Much of the binding site on the bacterial ribonuclease P protein component consists of arginine and lysine side chains, set around a hydrophobic patch on a β-sheet. A binder had to cover that patch while accommodating long, flexible, positively charged neighbors. The starting design was a helical minibinder of 72 residues.

Target: MKSAPRPDRILPSRESYAFPKSLRLLKRAEFVNLKSSRRRFHTDHFILVFKSNELGTQRLGLSVSKRTGSAVRRNRMKRLLRECFRLHRPEFPAGCDTLIIGKRFEPCINLRLVEQEIESIIVSAQ

Starting binder: DEMKEITSALAELKAEIAEKPGLSAEDVDDVRIGLYMIDFDSADEVRELRNAFKESGSLEVIRDFLERKANQ

All structures, and every verdict on whether binding rose, fell or held, came from computation rather than experiment. Each mutant was made from the current lead, initially the starting design, and compared with it. Substitutions always refer to the binder.

## Mutant 1

The substitutions were Ile6 to Asp, Asp39 to Gly and Arg63 to Lys. Ile6 had grazed target Arg67, and Arg63 had sat near the like charge of target Lys35. Asp39, in a loop, had lain against target Ser65 and Lys66, hydrogen-bonding to the latter's backbone. The mutant was inferior by the score and could not be placed reliably. Glycine has no side chain to make that hydrogen bond, which may have contributed.

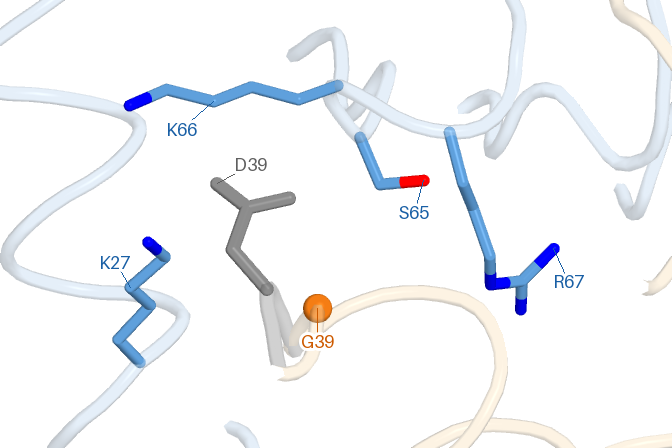
Asp39 to Gly overlaid on the earlier pose near target Ser65, Lys66 and Arg67, with the old side chain gray, the new residue orange and target residues blue. Throughout, dashed lines are the polar contacts of just the one model drawn; the discussion ignores those that don't recur across predictions.

## Mutant 2

Asp39, the partner of the target's Lys66 backbone, was changed alone to Tyr. By the score this was far inferior, and the binding geometry became uncertain. A bulky neutral ring probably could not replace a short carboxylate beside this basic loop.

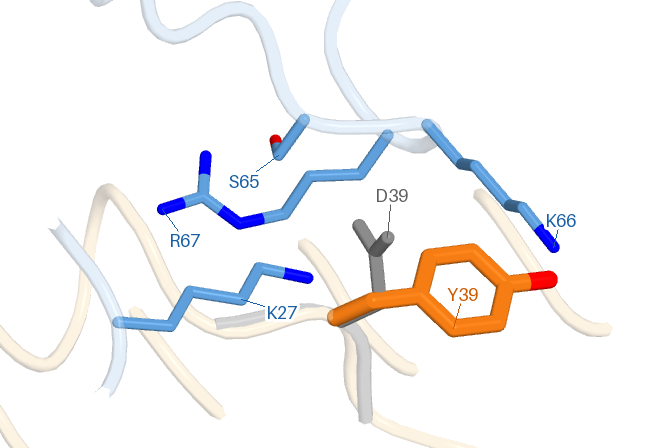
Asp39 to Tyr overlaid on the earlier pose near target Ser65, Lys66 and Arg67.

## Mutant 3

This mutant combined Asp29 to Tyr, Leu35 to Met and Glu67 to Asp. Asp29 had formed a salt bridge with target Arg40 and a hydrogen bond with target His42. Leu35's backbone had bonded to target Arg67, and Glu67 had rested against target Phe31. The result was greatly inferior by the score, with no dependable complex. Losing the salt bridge was one plausible cause.

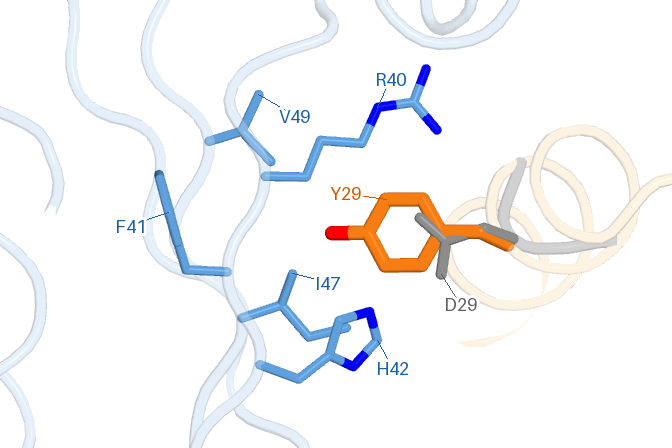
Asp29 to Tyr overlaid on the earlier pose near target Arg40, His42 and Ile47.

## Mutant 4

Ile6, which only brushed target Arg67 from the first helix, became Gln. This proved superior by the score and became the current lead. Gln6 lay more fully against Arg67, and binder Arg63 was no longer close to target Lys35. Either the fuller contact or the reduced repulsion might have helped.

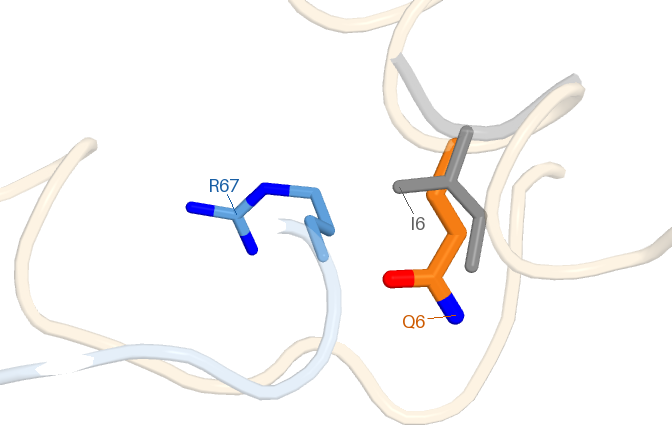
Ile6 to Gln beside target Arg67.

## Mutant 5

The second helix received Ile33 to Gln, Tyr36 to Arg and Met37 to Phe. Ile33 had contacted target Lys35, Arg40 and Ile47; Tyr36, target Ile47 and Lys103; and Met37, target Phe31, Lys35, Ser63, Leu99 and Ile101. The score rated the mutant far inferior, and its placement was unresolved. Adding polarity, positive charge and a rigid ring together probably spoiled the fit to the hydrophobic patch.

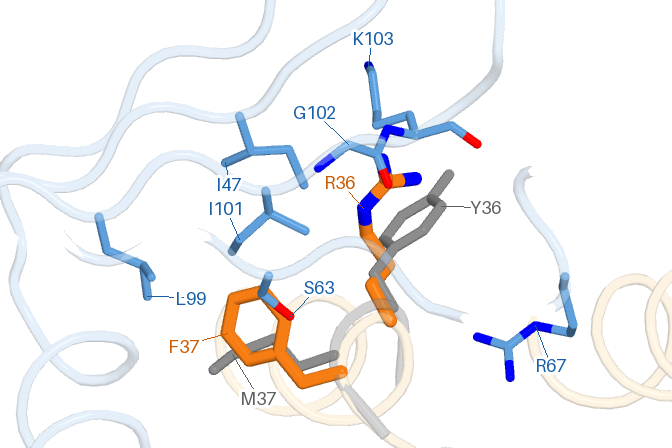
Met37 to Phe and Tyr36 to Arg overlaid on the earlier pose near target Ile47, Leu99, Ile101 and Lys103.

## Mutant 6

Here Gln6 went to Arg, Leu35 to Gln and Leu66 to Met. Gln6 and the Leu35 backbone had both engaged target Arg67, while Leu66 had no consistent partner in the current lead. The combination was markedly inferior by the score and yielded no trustworthy pose. Arg6 may have repelled Arg67, or polar Gln35 may have unsettled the binder's fold.

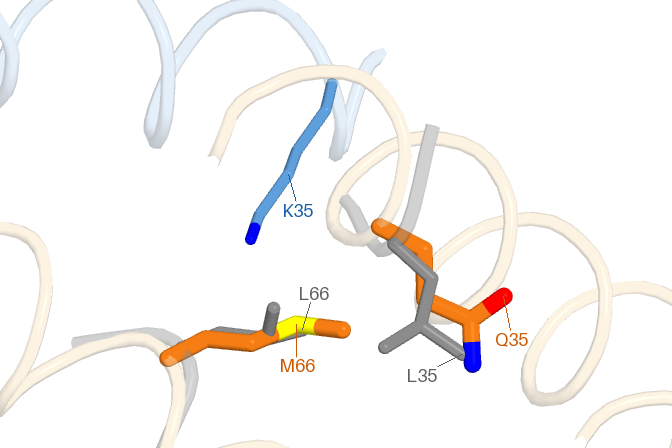
Leu35 to Gln and Leu66 to Met overlaid on the earlier pose near target Lys35.

## Mutant 7

Gly34, in light contact with target Lys35, was replaced by Lys. This single substitution left the design far inferior by the score, without a well-defined binding mode. A long cationic side chain likely brought both crowding and repulsion where there had been only a hydrogen atom.

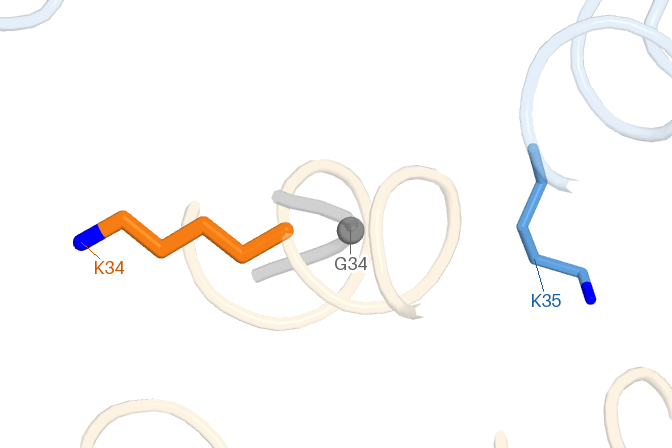
Gly34 to Lys beside target Lys35.

## Mutant 8

Leu10 to Phe, Asp29 to Glu and Asp39 to His were made together. Leu10 had leaned on target Arg67, Asp29 had held target Arg40 and His42, and Asp39 had bonded to the target's Lys66 backbone. The mutant scored as far inferior, and the model could not settle its position. His39 gave up a negative charge and Glu29 lengthened one, but their effects could not be separated from that of Phe10.

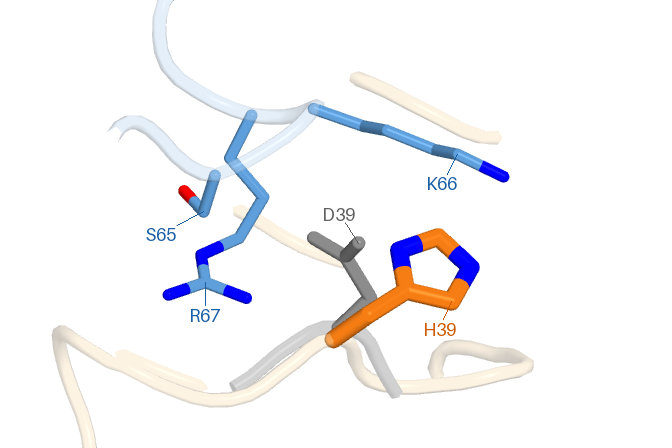
Asp39 to His overlaid on the earlier pose near target Ser65, Lys66 and Arg67.

## Mutant 9

The substitutions were Asp29 to Ser, Met37 to Ser and Asp39 to Glu. The old residues had engaged, respectively, the target's Arg40 and His42, its Leu99 and Ile101 patch, and its Lys66. The outcome was inferior by a wide margin in the score, with no credible interface. Serine was presumably a poor stand-in for either a carboxylate or a long nonpolar chain.

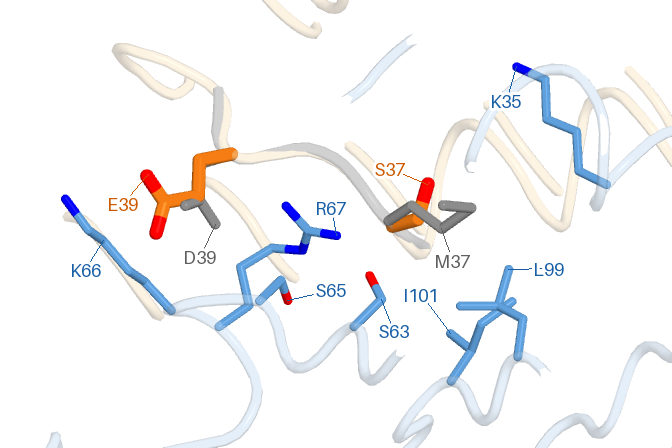
Met37 to Ser and Asp39 to Glu overlaid on the earlier pose near target Lys66, Leu99 and Ile101.

## Mutant 10

This mutant carried Gln6 to Trp, Asp30 to Tyr and Gln72 to Ile. Gln6 had lain against target Arg67 and Asp30 had paired with target Arg40; terminal Gln72 had no regular contact. By the score it was much inferior, and its orientation was uncertain. The lost salt bridge or the added aromatic bulk could have been responsible.

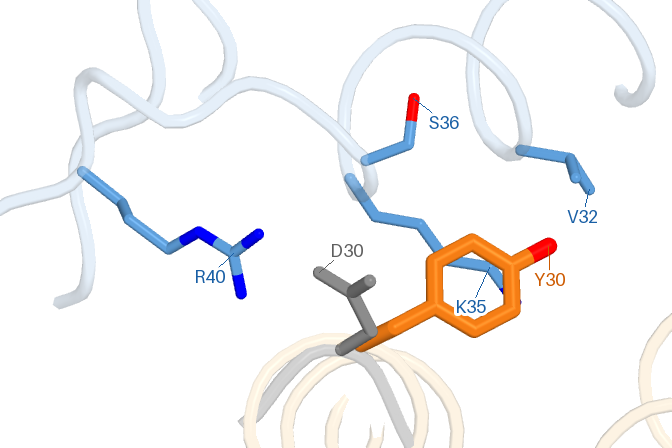
Asp30 to Tyr overlaid on the earlier pose near target Lys35, Ser36 and Arg40.

## Mutant 11

Glu26, which lay along target Arg38 and formed a salt bridge with it, became Arg. The score found this far inferior, and no reliable complex emerged. A positive charge facing target Arg38 and Arg40 probably turned attraction into repulsion.

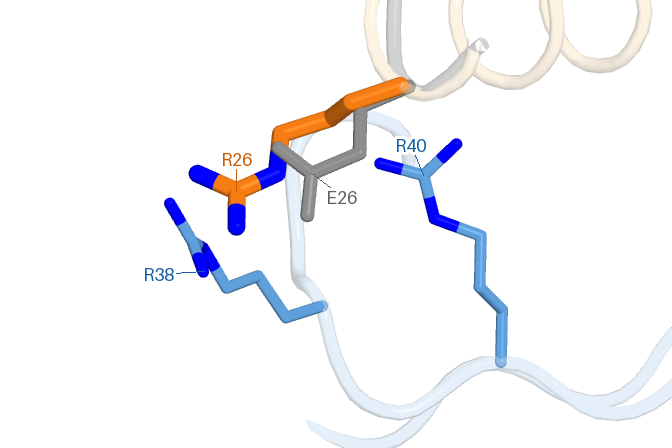
Glu26 to Arg overlaid on the earlier pose near target Arg38 and Arg40.

## Mutant 12

Ile33 went to Ala, Leu35 to Val and Asn71 to Tyr. Ile33 had nestled among target Lys35, Arg40 and Ile47, Leu35's backbone had bonded to target Arg67, and Asn71 had skimmed target Arg28. The mutant was heavily inferior by the score and could not be positioned with confidence. Alanine may have left a gap at the interface, and β-branched valine may have weakened the helix.

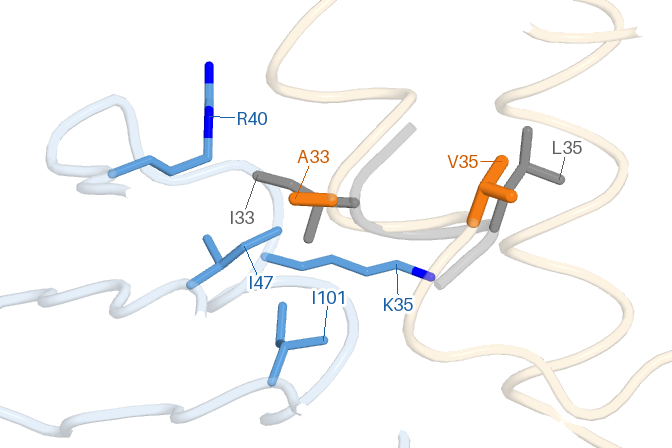
Ile33 to Ala and Leu35 to Val near target Lys35, Arg40, Ile47 and Ile101.

## Mutant 13

Asp29 to His was joined by Met37 to Ser and Leu66 to Ala. Asp29 had engaged target Arg40 and His42, Met37 had covered target Leu99 and Ile101, and Leu66 had no lasting contact. This set was far inferior by the score, its pose undetermined. As in mutant 9, removing both a salt bridge and nonpolar coverage was a likely explanation.

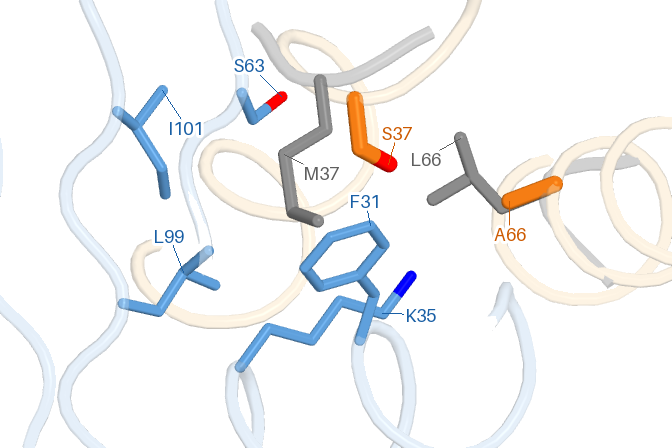
Met37 to Ser and Leu66 to Ala overlaid on the earlier pose near target Phe31, Leu99 and Ile101.

## Mutant 14

Thr7, at the fringe of target Arg67, was changed to Asn. The score rated the mutant superior, and it became the current lead, carrying Gln6 as well. Asn7 made fuller contact with Arg67, suggesting that its amide reached this residue better than threonine's short branches did.

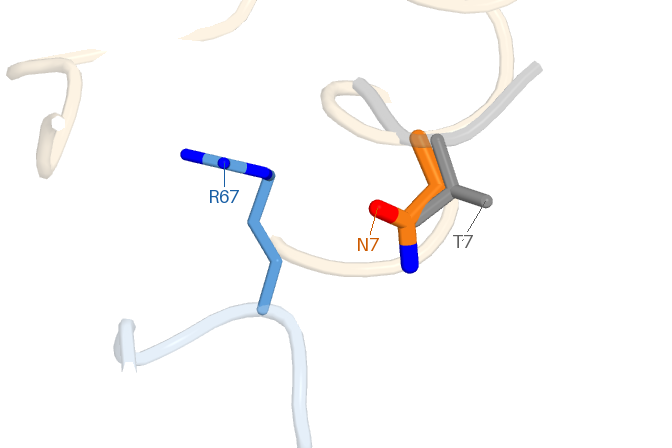
Thr7 to Asn beside target Arg67.

## Mutant 15

Phe40, a loop residue resting against target Arg67, became Glu. The result was inferior by the score. Glu40 formed a salt bridge with target Lys66, but the binder shifted: its Ala70 met target Arg28, while its Met3 and Ile33 lost contact with target Lys66 and Leu34, respectively. The new ion pair apparently did not compensate for losing the aromatic contact with arginine.

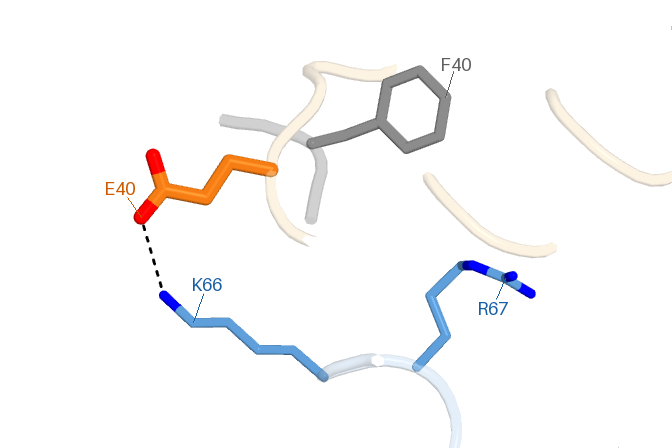
Phe40 to Glu beside target Lys66 and Arg67.

## Mutant 16

The substitutions were Asn7 to Lys, Asp39 to Glu and Ala70 to Leu. Asn7 had contacted target Arg67; Asp39, target Ser65 and Lys66; and Ala70, target Lys27 and Phe31. By the score the mutant was far inferior, and it lacked a convincing pose. Repulsion from Lys7, the longer reach of Glu39 or crowding by Leu70 could each have contributed.

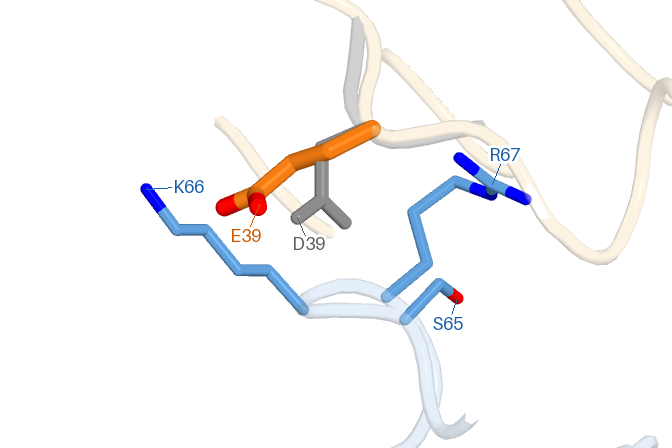
Asp39 to Glu overlaid on the earlier pose near target Ser65, Lys66 and Arg67.

## Mutant 17

Glu26, now only glancing against target Arg38 and Arg40, was replaced by Tyr. The mutant was comparable by the score and was not carried forward. Tyr26 lay against both arginines and hydrogen-bonded to target Arg40 and the target's Ser37 backbone, while binder Asp30 gained contact with Arg40. These gains may have merely offset the lost charge. Taken with mutant 11, this suggested that position 26 could do without an acid but did not tolerate a positive charge.

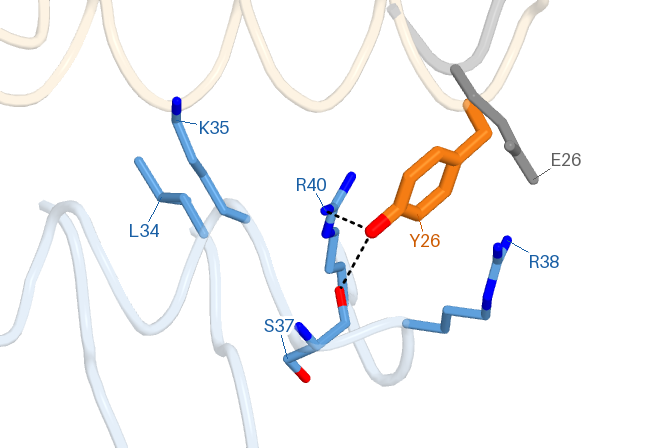
Glu26 to Tyr near target Ser37, Arg38 and Arg40.

## Mutant 18

Val28 to Lys, Arg32 to Ile and Arg50 to Ala changed positions with no persistent target contact. The combination was superior by the score and became the current lead. The new residues also stayed clear of the target. Elsewhere, binder Glu26 gained a salt bridge with target Arg40, binder Asp29 settled against target His42, and binder Met3 moved from target Lys66 to Gly69. The backbones of binder Leu35 and Ile38 lost hydrogen bonds to target Arg67. The contacts offered no clear explanation, although a lower net positive charge may have suited this basic site.

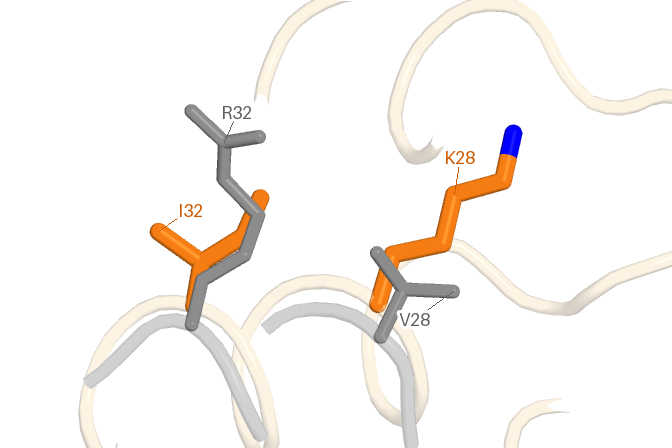
Arg32 to Ile and Val28 to Lys, with no target residue close enough to be drawn.

## Mutant 19

Gln6 went back to Ile, alongside Lys14 to Leu and Glu48 to Arg. Gln6 by now only brushed target Arg67, and the other two had no steady partner. The score placed this mutant as superior, making it the current lead. Ile6 rested against Arg67, while Leu14 and Arg48 remained outside the interface. Binder Asp29 lost its packing against target His42, as did binder Tyr36 against Arg67. The contacts did not explain the gain, but the usefulness of Gln or Ile at position 6 seemed to depend on the surrounding design.

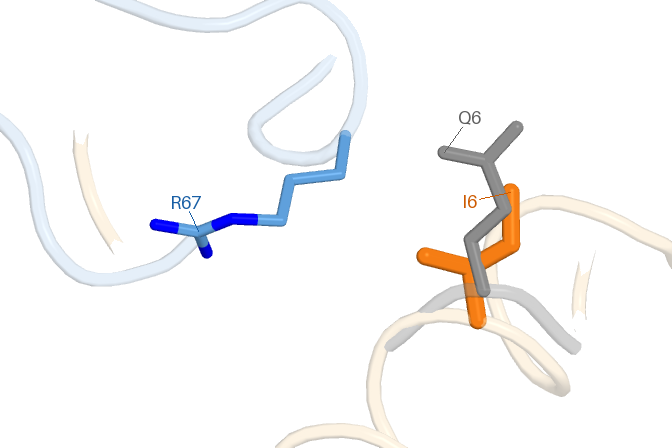
Gln6 to Ile beside target Arg67.

## The resulting design

Mutant 19 was the overall best, far superior to the start by the score and with a confidently predicted interface. It retained Thr7 to Asn, Lys14 to Leu, Val28 to Lys, Arg32 to Ile, Glu48 to Arg and Arg50 to Ala.

Final binder: DEMKEINSALAELLAEIAEKPGLSAEDKDDVIIGLYMIDFDSADEVRRLANAFKESGSLEVIRDFLERKANQ

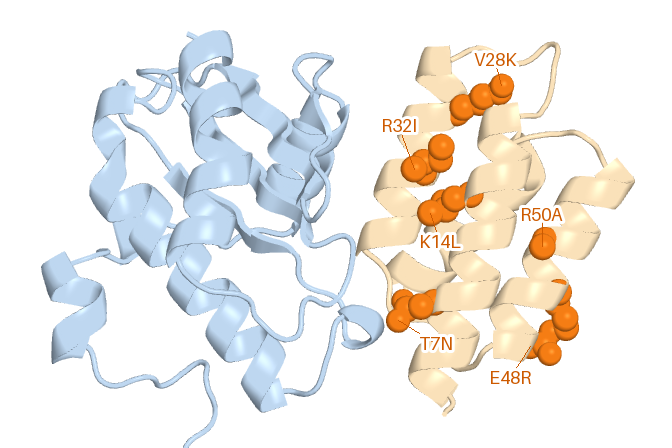
The whole final complex, with the target pale blue, the binder pale orange and side chains that differ from the start as orange spheres.

## What the target wanted

The predictions favored a nonpolar center on the binder's second helix: Ile33 against target Arg40 and Ile47, Tyr36 against target Ile47 and Lys103, and Met37 against target Ser63, Leu99 and Ile101. Short acids flanked it, with Asp29 and Asp30 pairing with target Arg40, Asp29 also bonding to target His42, and Asp39 bonding to the target's Lys66 backbone. Every mutant that altered these positions was inferior, though only Asp39 was tested alone.

Around target Arg67, the predictions favored uncharged side chains: binder Met3, Ile6, Asn7 and Leu10, with Asn7 hydrogen-bonding to the arginine's backbone, and Phe rather than Glu at position 40. They argued against positive charges facing the target's basic residues, as at binder positions 26 and 34, against replacing Asp39 with a bulky ring, and against assuming that an extra salt bridge would outweigh the packing it displaced.